Scientist: The target is an RNA polymerase sigma-70 factor of the ECF subfamily, from bacteria, possibly one domain of it. The site poses a mixed problem: greasy residues such as Leu75, Val78, Leu110, Val113, Leu114 and Leu117 lie close to the arginines Arg71, Arg74 and Arg109. A binder has to bury oily side chains without leaving those charges unanswered. Here are the target and the 70-residue minibinder we start from.

Target: MLRLIFTACHPVLSAEARAALTLRLVGGLRTDEIARAFLVPEATVAARITRAKRALAKAGVEFEVPYGEDRAARLGSVLEVVYLIFNEGYAATAGDDLLRPGLCEDALRLARVLAALVPQEGEAQGLAALLELQASRTAARTGPDGRPVLLAAQDRRRWNRLLIRRGFAALERAGGGRSFGPYALQAAIAACHARAASYEETDWATISALYGRLSVLAPSPVVELNRAVAVSMSEGPAAALPIVDALATEPGLARYHLLPSVRGDLLARLGRTEEARAEFERAAELTRNESERALLRARAGELGGG

Starting binder: MKSPFGRPLSPEEEDEFIAEVKEAQEDYEASGAPDAKAVFRRRLLAIKDKFRDSGMARFLIYFLLSMLDD

Predicted structure:
Amino acid sequence: MLRLIFTACHPVLSAEARAALTLRLVGGLRTDEIARAFLVPEATVAARITRAKRALAKAGVEFEVPYGEDRAARLGSVLEVVYLIFNEGYAATAGDDLLRPGLCEDALRLARVLAALVPQEGEAQGLAALLELQASRTAARTGPDGRPVLLAAQDRRRWNRLLIRRGFAALERAGGGRSFGPYALQAAIAACHARAASYEETDWATISALYGRLSVLAPSPVVELNRAVAVSMSEGPAAALPIVDALATEPGLARYHLLPSVRGDLLARLGRTEEARAEFERAAELTRNESERALLRARAGELGGG
Amino acid sequence: MKSPFGRPLSPEEEDEFIAEVKEAQEDYEASGAPDAKAVFRRRLLAIKDKFRDSGMARFLIYFLLSMLDD
């Protein structure tokens, strides 16, 4: 299905290549405008677009923009571009690289205006809700030492309550007597975290059910990994481990550091400390983030028995 | 500091853009004229030109035009 050239899931392209190609072809942005989005030279953007087109042609994936008869796919492609732009900025605020802090602001502003222009589209409301709720945590994602702070350890007083309220309002509009699509489901999951007064009060049963619905509508190994985490919190690590083990053979997760990170956590909670330590070391080898690597190695050291 | 979409719209410009697009949409939805779609398309293109310095505005109009086409 050629609609895959406008989805984030196509394996032949990097996220940056997919975003650049979609911004150029669907968004109509000039290469200098895209270059500003990625903080790279204009020539770099042009090269990325050329290489992306060549890679798709070589892989036999026909380059096509879905027009005319598939309104939902067109909306989905635009929302995906907005989400990819946000995620590029969001990842930058979690790491040592501060070159892209404006991407989150731009993506959120774009999501808000889009939702205002097509208020009847529940998924546009859902994306706006998701981005409001995710952006609300920005100040709590790094500690005073610059190290990443996991959700369980975040100071919830540093969460932006205005953005949370905006996210809840947008999520309510996404519901509007219709079923949630993938972005509204992700926003609903984020809302469960935002409603909890503390990490311990998180409604993991509801989150697990929402991930179950998301897995049907938008199947992906990453969604399944997140579902396993929620199952582990609602039903325990023994229930989650088979889900994670089934993912071990997924080619798309082979170099994804969160897979061994999650598996290590489950194994540690089950008392399988030697195996857990090995998984945390593997996760540390795979991450590109020095702060995350240090955290994972610290977890491995805590288990190593000296 | 550089905006990924060029010069950002001010809150005032953003409100104006949204209002103009919404007015065009409402007129289109209320029209029974056989050329209503062509009129709406021309209004969207005029709004795009008015806000041509904004990458965000161009992106949103291009999206709306793509949703209008068969």

Colleague: In the starting model, the binder's first helix lays Phe17, Ile18 and Val21 along target Val113, Ala116 and Leu117. Its third helix places Phe59, Leu60 and Phe63 against Val78, Leu110 and Leu114, and Phe5 and Pro4 reach the target from a loop. Nobody has measured binding here: the structures and the effects of mutations alike are computed by a structure prediction model.

Scientist: Then take the starting design as the reference. Could I trouble you to assess whether Ile18 to Val together with Phe63 to Ile makes it a better or a worse binder?

Colleague: A worse binder, by prediction, so the reference stays. Ile18, on the first helix, touches target Val113, Ala116 and Leu117; Val18 keeps only Leu117. Phe63, on the third helix, sits against Leu75, Val78 and Leu114, and Ile63 loses Leu75. Both replacements are smaller, which probably leaves the greasy surface less well covered, but the pair can't be split.

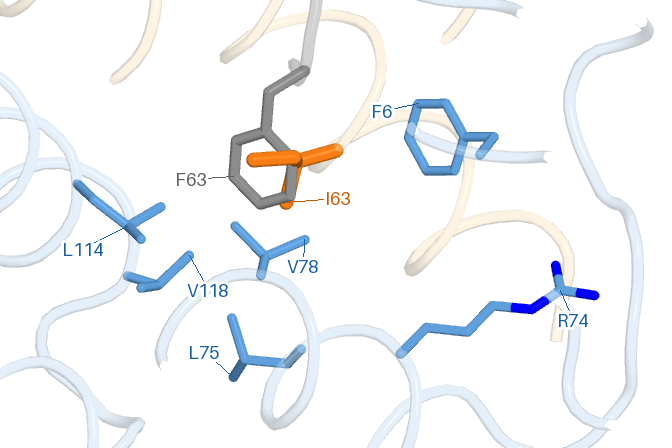
Phe63 to Ile, with the old side chain in gray, the new one in orange and target residues, including Leu75, Val78 and Leu114, in blue. In every panel, a dashed line is a polar contact in that particular model; the description keeps to bonds found in a majority of the models.

Scientist: How would Phe5 to Ile plus Asp69 to Ser change engagement with the target?

Colleague: It is predicted to weaken engagement greatly, and neither mutation is kept. Loop residue Phe5 packs against target Ile85, Asp106 and Leu110; Ile5 gives up Ile85. Asp69, near the binder's C-terminal end, makes only glancing contact with Gly68 and Arg74, while Ser69 settles on Val65. The whole binder also moves in the model. Losing the broad aromatic ring at position 5 may contribute, though this mutant doesn't isolate it.

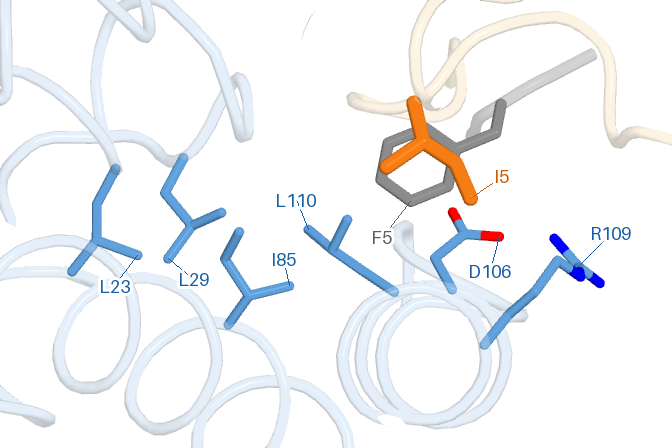
Phe5 to Ile, with target residues including Ile85, Asp106 and Leu110.

Scientist: Is the Tyr62 to Phe mutant predicted to be a weaker binder than the reference, or a stronger one?

Colleague: Weaker, most likely, by a plain margin, so Tyr62 remains. On the third helix, its side chain hydrogen-bonds to target Tyr67. Phe62 has no hydroxyl and finds no lasting contact, and the backbone hydrogen bond from the binder's Ser66 to Arg74 disappears too. The missing hydroxyl is a likely part of the cost.

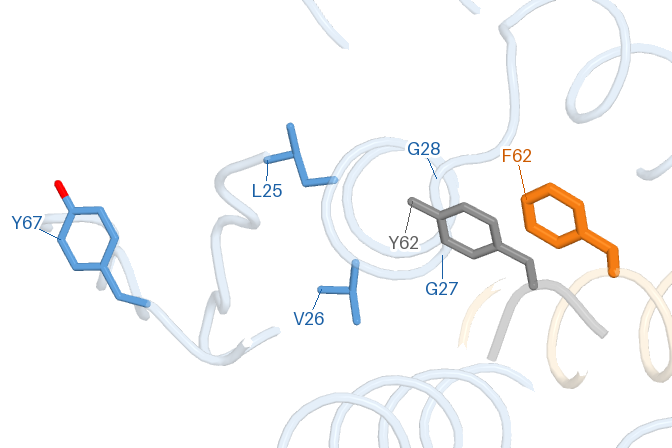
Tyr62 to Phe, with target residues including Val26, Gly27 and Tyr67.

Scientist: Choose one label for Gly6 to Gln with Met67 to Asp: beneficial, detrimental or neutral.

Colleague: Detrimental, and strongly so in the prediction; the reference is unchanged. Gly6 has no steady contact to lose, while Met67, late in the third helix, lies against target Arg71. With both mutations the model gives no pose reliable enough to read new contacts from. An acidic Asp near an arginine sounds reasonable on charge alone, so the result has no clear explanation here, and the two changes can't be separated.

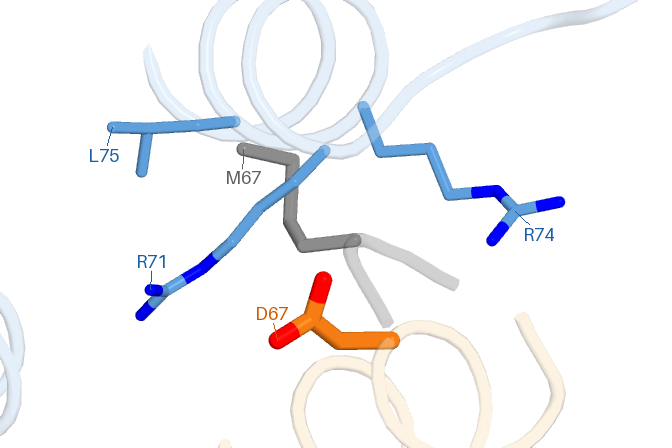
Met67 to Asp, with target residues Arg71, Arg74 and Leu75.

Scientist: Does Arg58 to His combined with Phe63 to Leu give a better or a worse binder?

Colleague: A much worse one, by prediction, and it is set aside. Arg58 has no steady partner in the reference, whereas Phe63 covers target Leu75, Val78 and Leu114. The mutant's placement is too uncertain to say what His58 or Leu63 touches. Leu is smaller than Phe and has no ring, which may matter, but this pair alone can't show it.

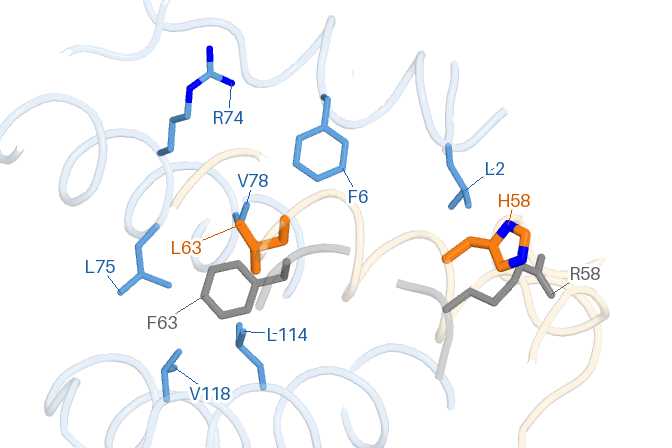
Phe63 to Leu and Arg58 to His, with target residues including Leu75, Val78 and Leu114.

Scientist: How would Phe59 to Asn alter engagement?

Colleague: It is expected to weaken it severely, so Phe59 stays. That residue is on the third helix, with its ring against target Val78 and Leu110. Asn59 manages only a light brush with Val26 and Gly27, and the binder shifts from its earlier position. A short, polar amide is probably a poor substitute for an aromatic ring on such an oily patch.

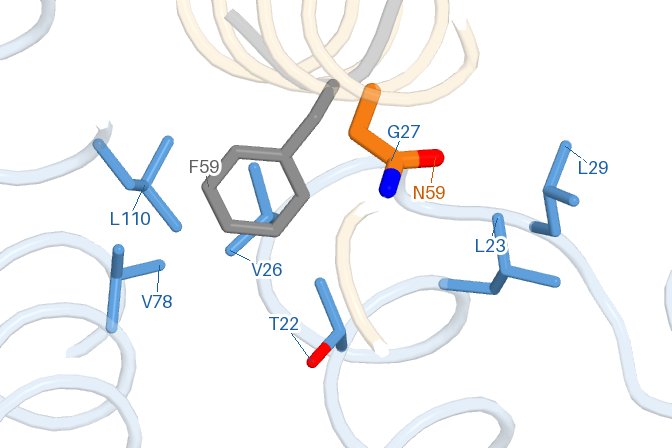
Phe59 to Asn, with target residues including Val26, Gly27, Val78 and Leu110.

Scientist: And Ile18 to Leu with Leu64 to Arg: predicted weaker than the reference, or stronger?

Colleague: Far weaker, most likely, and not carried forward. Ile18 rests on target Val113, Ala116 and Leu117, and Leu64 grazes Leu117 and Val118 from the third helix. The model finds no dependable arrangement for the mutant, so its contacts are unknown. Putting a charged Arg beside those greasy residues is a plausible problem, but Leu18 could share the blame.

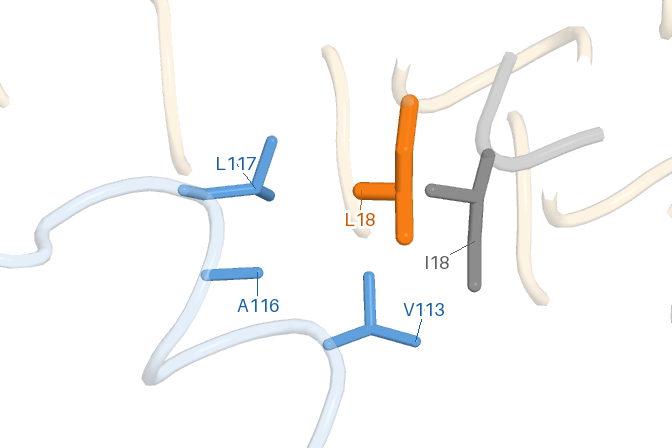
Ile18 to Leu, with target residues Val113, Ala116 and Leu117.

Scientist: Let's take Phe63 to Leu by itself. Beneficial, detrimental or neutral?

Colleague: Detrimental, by a large predicted margin, and this time only one mutation is responsible. Phe63 holds target Leu75, Val78 and Leu114; Leu63 keeps Val78 alone. The pose shifts, binder Met56 picks up Asp106, and binder Gln25 loses its hydrogen bond to the backbone of Leu117. Leu is just as greasy in character, so what is missing is probably the size and flat ring of Phe. The reference keeps Phe63.

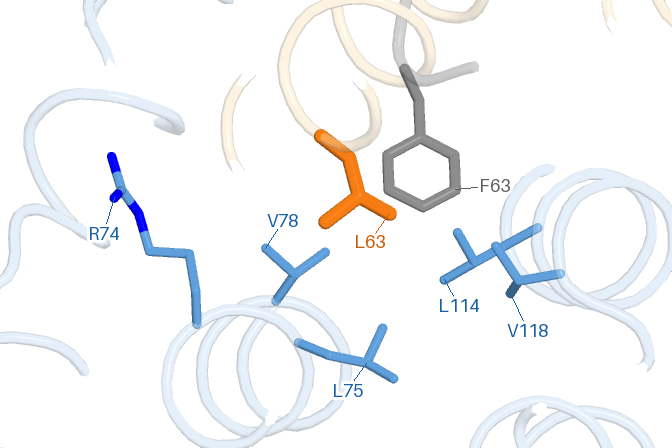
Phe63 to Leu, with target residues including Leu75, Val78 and Leu114.

Scientist: Does Met67 to Gln turn it into a better or a worse binder?

Colleague: A better binder, by prediction, and it becomes the new reference. Met67 only packs against target Arg71. Gln67 still does, and its side chain also hydrogen-bonds to Arg71's backbone, while its own backbone forms another hydrogen bond to Arg71. Elsewhere, binder Met56 gains contact with Val113. The likely advantage is polarity: an amide can hydrogen-bond where Met's side chain offers little.

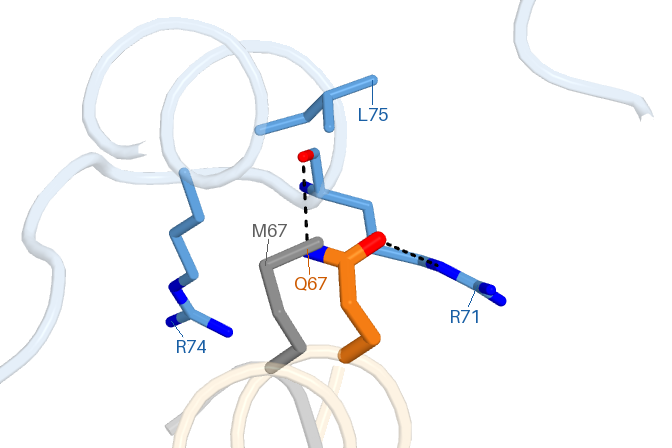
Met67 to Gln, with target residues Arg71, Arg74 and Leu75.

Scientist: With Gln67 in place, how would Phe63 to Trp change engagement?

Colleague: The model has it weakening engagement greatly, so the Gln67 design remains the reference. Trp63 keeps all of Phe63's partners, Leu75, Val78 and Leu114, and adds Val118. Around it, though, Ser66 loses its backbone hydrogen bond to Arg74, and Gln67 swaps its bond to Arg71's backbone for one to Arg74. The larger ring system may crowd these neighbors; the contacts at position 63 itself don't account for the drop.

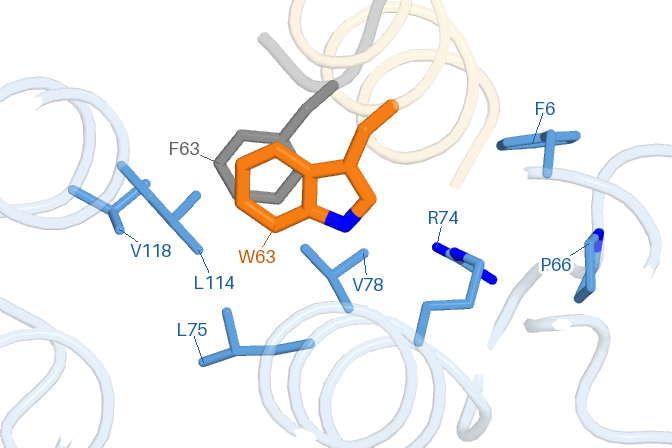
Phe63 to Trp, with target residues including Leu75, Val78, Leu114 and Val118.

Scientist: Is the mutant with Pro4 to Leu plus Tyr62 to Ala predicted to be a weaker binder than the reference, or a stronger one?

Colleague: Stronger, most likely, and both mutations go into the new reference. In the loop, Pro4 packs on target Leu103. Leu4 instead reaches Ala37, Ile85 and Asp106, and its backbone hydrogen-bonds to Asp106, while neighboring Phe5 gives up Ile85. Tyr62 has no steady contact in the Gln67 reference, so Ala62, which just grazes Val26, has little to replace. A flexible, greasy Leu probably suits the Ala37 and Ile85 area, but the gain belongs to the pair.

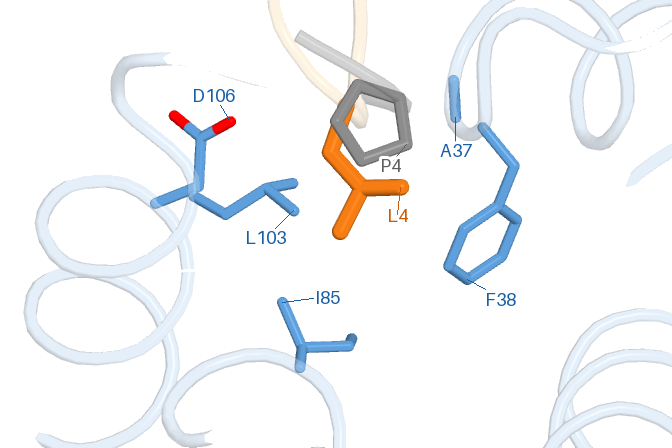
Pro4 to Leu, with the old binder laid onto the new pose and target residues including Ala37, Ile85, Leu103 and Asp106.

Scientist: Pick a label for Ser66 to Phe.

Colleague: Detrimental, strongly, in the prediction; Ser66 stays. This third-helix residue packs on target Tyr67 and makes a backbone hydrogen bond to Arg74. Phe66 keeps both and adds packing on Pro66 and Arg74, yet Leu4 loses its packing on Asp106. More local contact with a worse result isn't explained by the contact list; Phe's bulk may strain the fit.

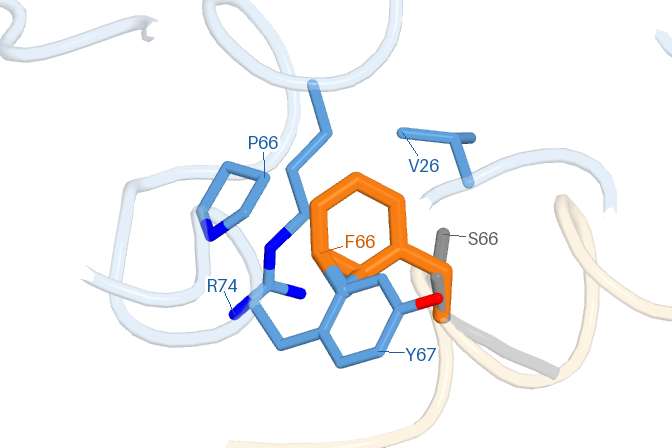
Ser66 to Phe, with target residues Val26, Pro66, Tyr67 and Arg74.

Scientist: What about Asp70 to Gln, at the very end of the chain? Better or worse?

Colleague: Much worse, according to the model, so Asp70 is retained. It packs on target Arg71 and forms a salt bridge with it. Gln70 turns to Gly68, packing there and hydrogen-bonding to its backbone. The pose shifts: binder Phe59 moves onto target Ile5, and Leu4 loses Ala37. Gln carries no charge, so the lost salt bridge is a likely part of the cost.

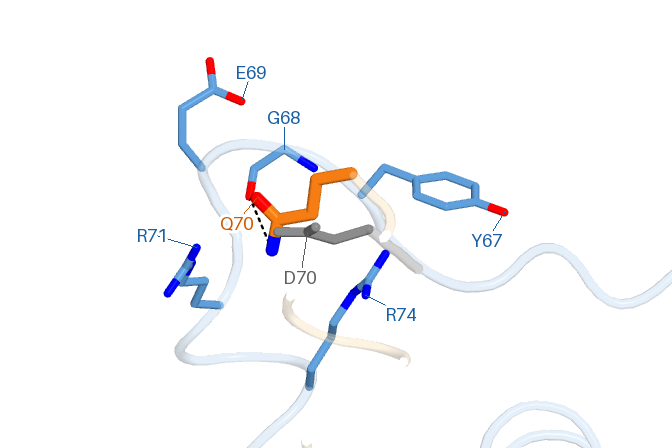
Asp70 to Gln, with target residues including Gly68, Arg71 and Arg74.

Scientist: The reference has changed since we looked at Phe63 to Leu. How does that mutation affect engagement now?

Colleague: It is again predicted to weaken engagement greatly, and Phe63 is kept. Leu63 holds on to target Val78 but loses Leu75 and Leu114. The binder shifts, with Phe59 meeting target Ile5 and Ser66 meeting target Phe6. Leu4 loses Ala37, while Phe17 and Met56 both lose Val113. The smaller, ringless side chain seems inadequate in this background too.

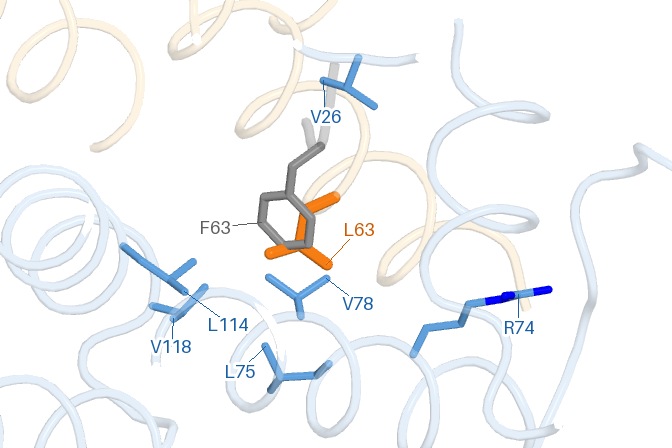
Phe63 to Leu, with target residues including Leu75, Val78 and Leu114.

Scientist: So which design stands as the overall best?

Colleague: The one carrying Pro4 to Leu, Tyr62 to Ala and Met67 to Gln. It is predicted to be far better than the starting design, and its modelled interface is confident.

Final binder: MKSLFGRPLSPEEEDEFIAEVKEAQEDYEASGAPDAKAVFRRRLLAIKDKFRDSGMARFLIAFLLSQLDD

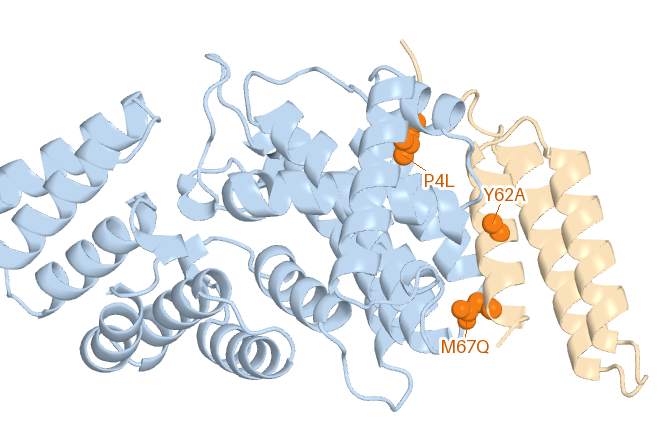
The whole final complex, with the target in pale blue, the binder in pale orange and the side chains that differ from the start as orange spheres.

Scientist: What does this target want from a binder, then?

Colleague: The predictions favor an oily core with polar and acidic groups near its arginine edge. Position 63 is the clearest case: Phe fits against Leu75, Val78 and Leu114, Leu alone is too little in two backgrounds, and Trp fares badly despite touching more. Ile also did worse there, though alongside another mutation. Position 59 favors an aromatic ring over polar Asn.

Scientist: And around the arginines?

Colleague: Gln at 67 is favored, probably for its hydrogen bonding with Arg71, and Asp at 70, probably for its salt bridge with the same residue. Position 66 favors small Ser over bulky Phe. In the loop, Leu at 4 looks promising, but it arrived with Ala62, so its share is unknown. Tyr62 seems worth keeping only while it has a partner. Ile18 and Phe5 make useful greasy contacts, but their replacements were tested only in pairs, so keeping them is the cautious choice. Above all, the predictions advise against shrinking or overfilling position 63, putting polar groups on the oily patch, or judging a mutation by how many contacts it adds.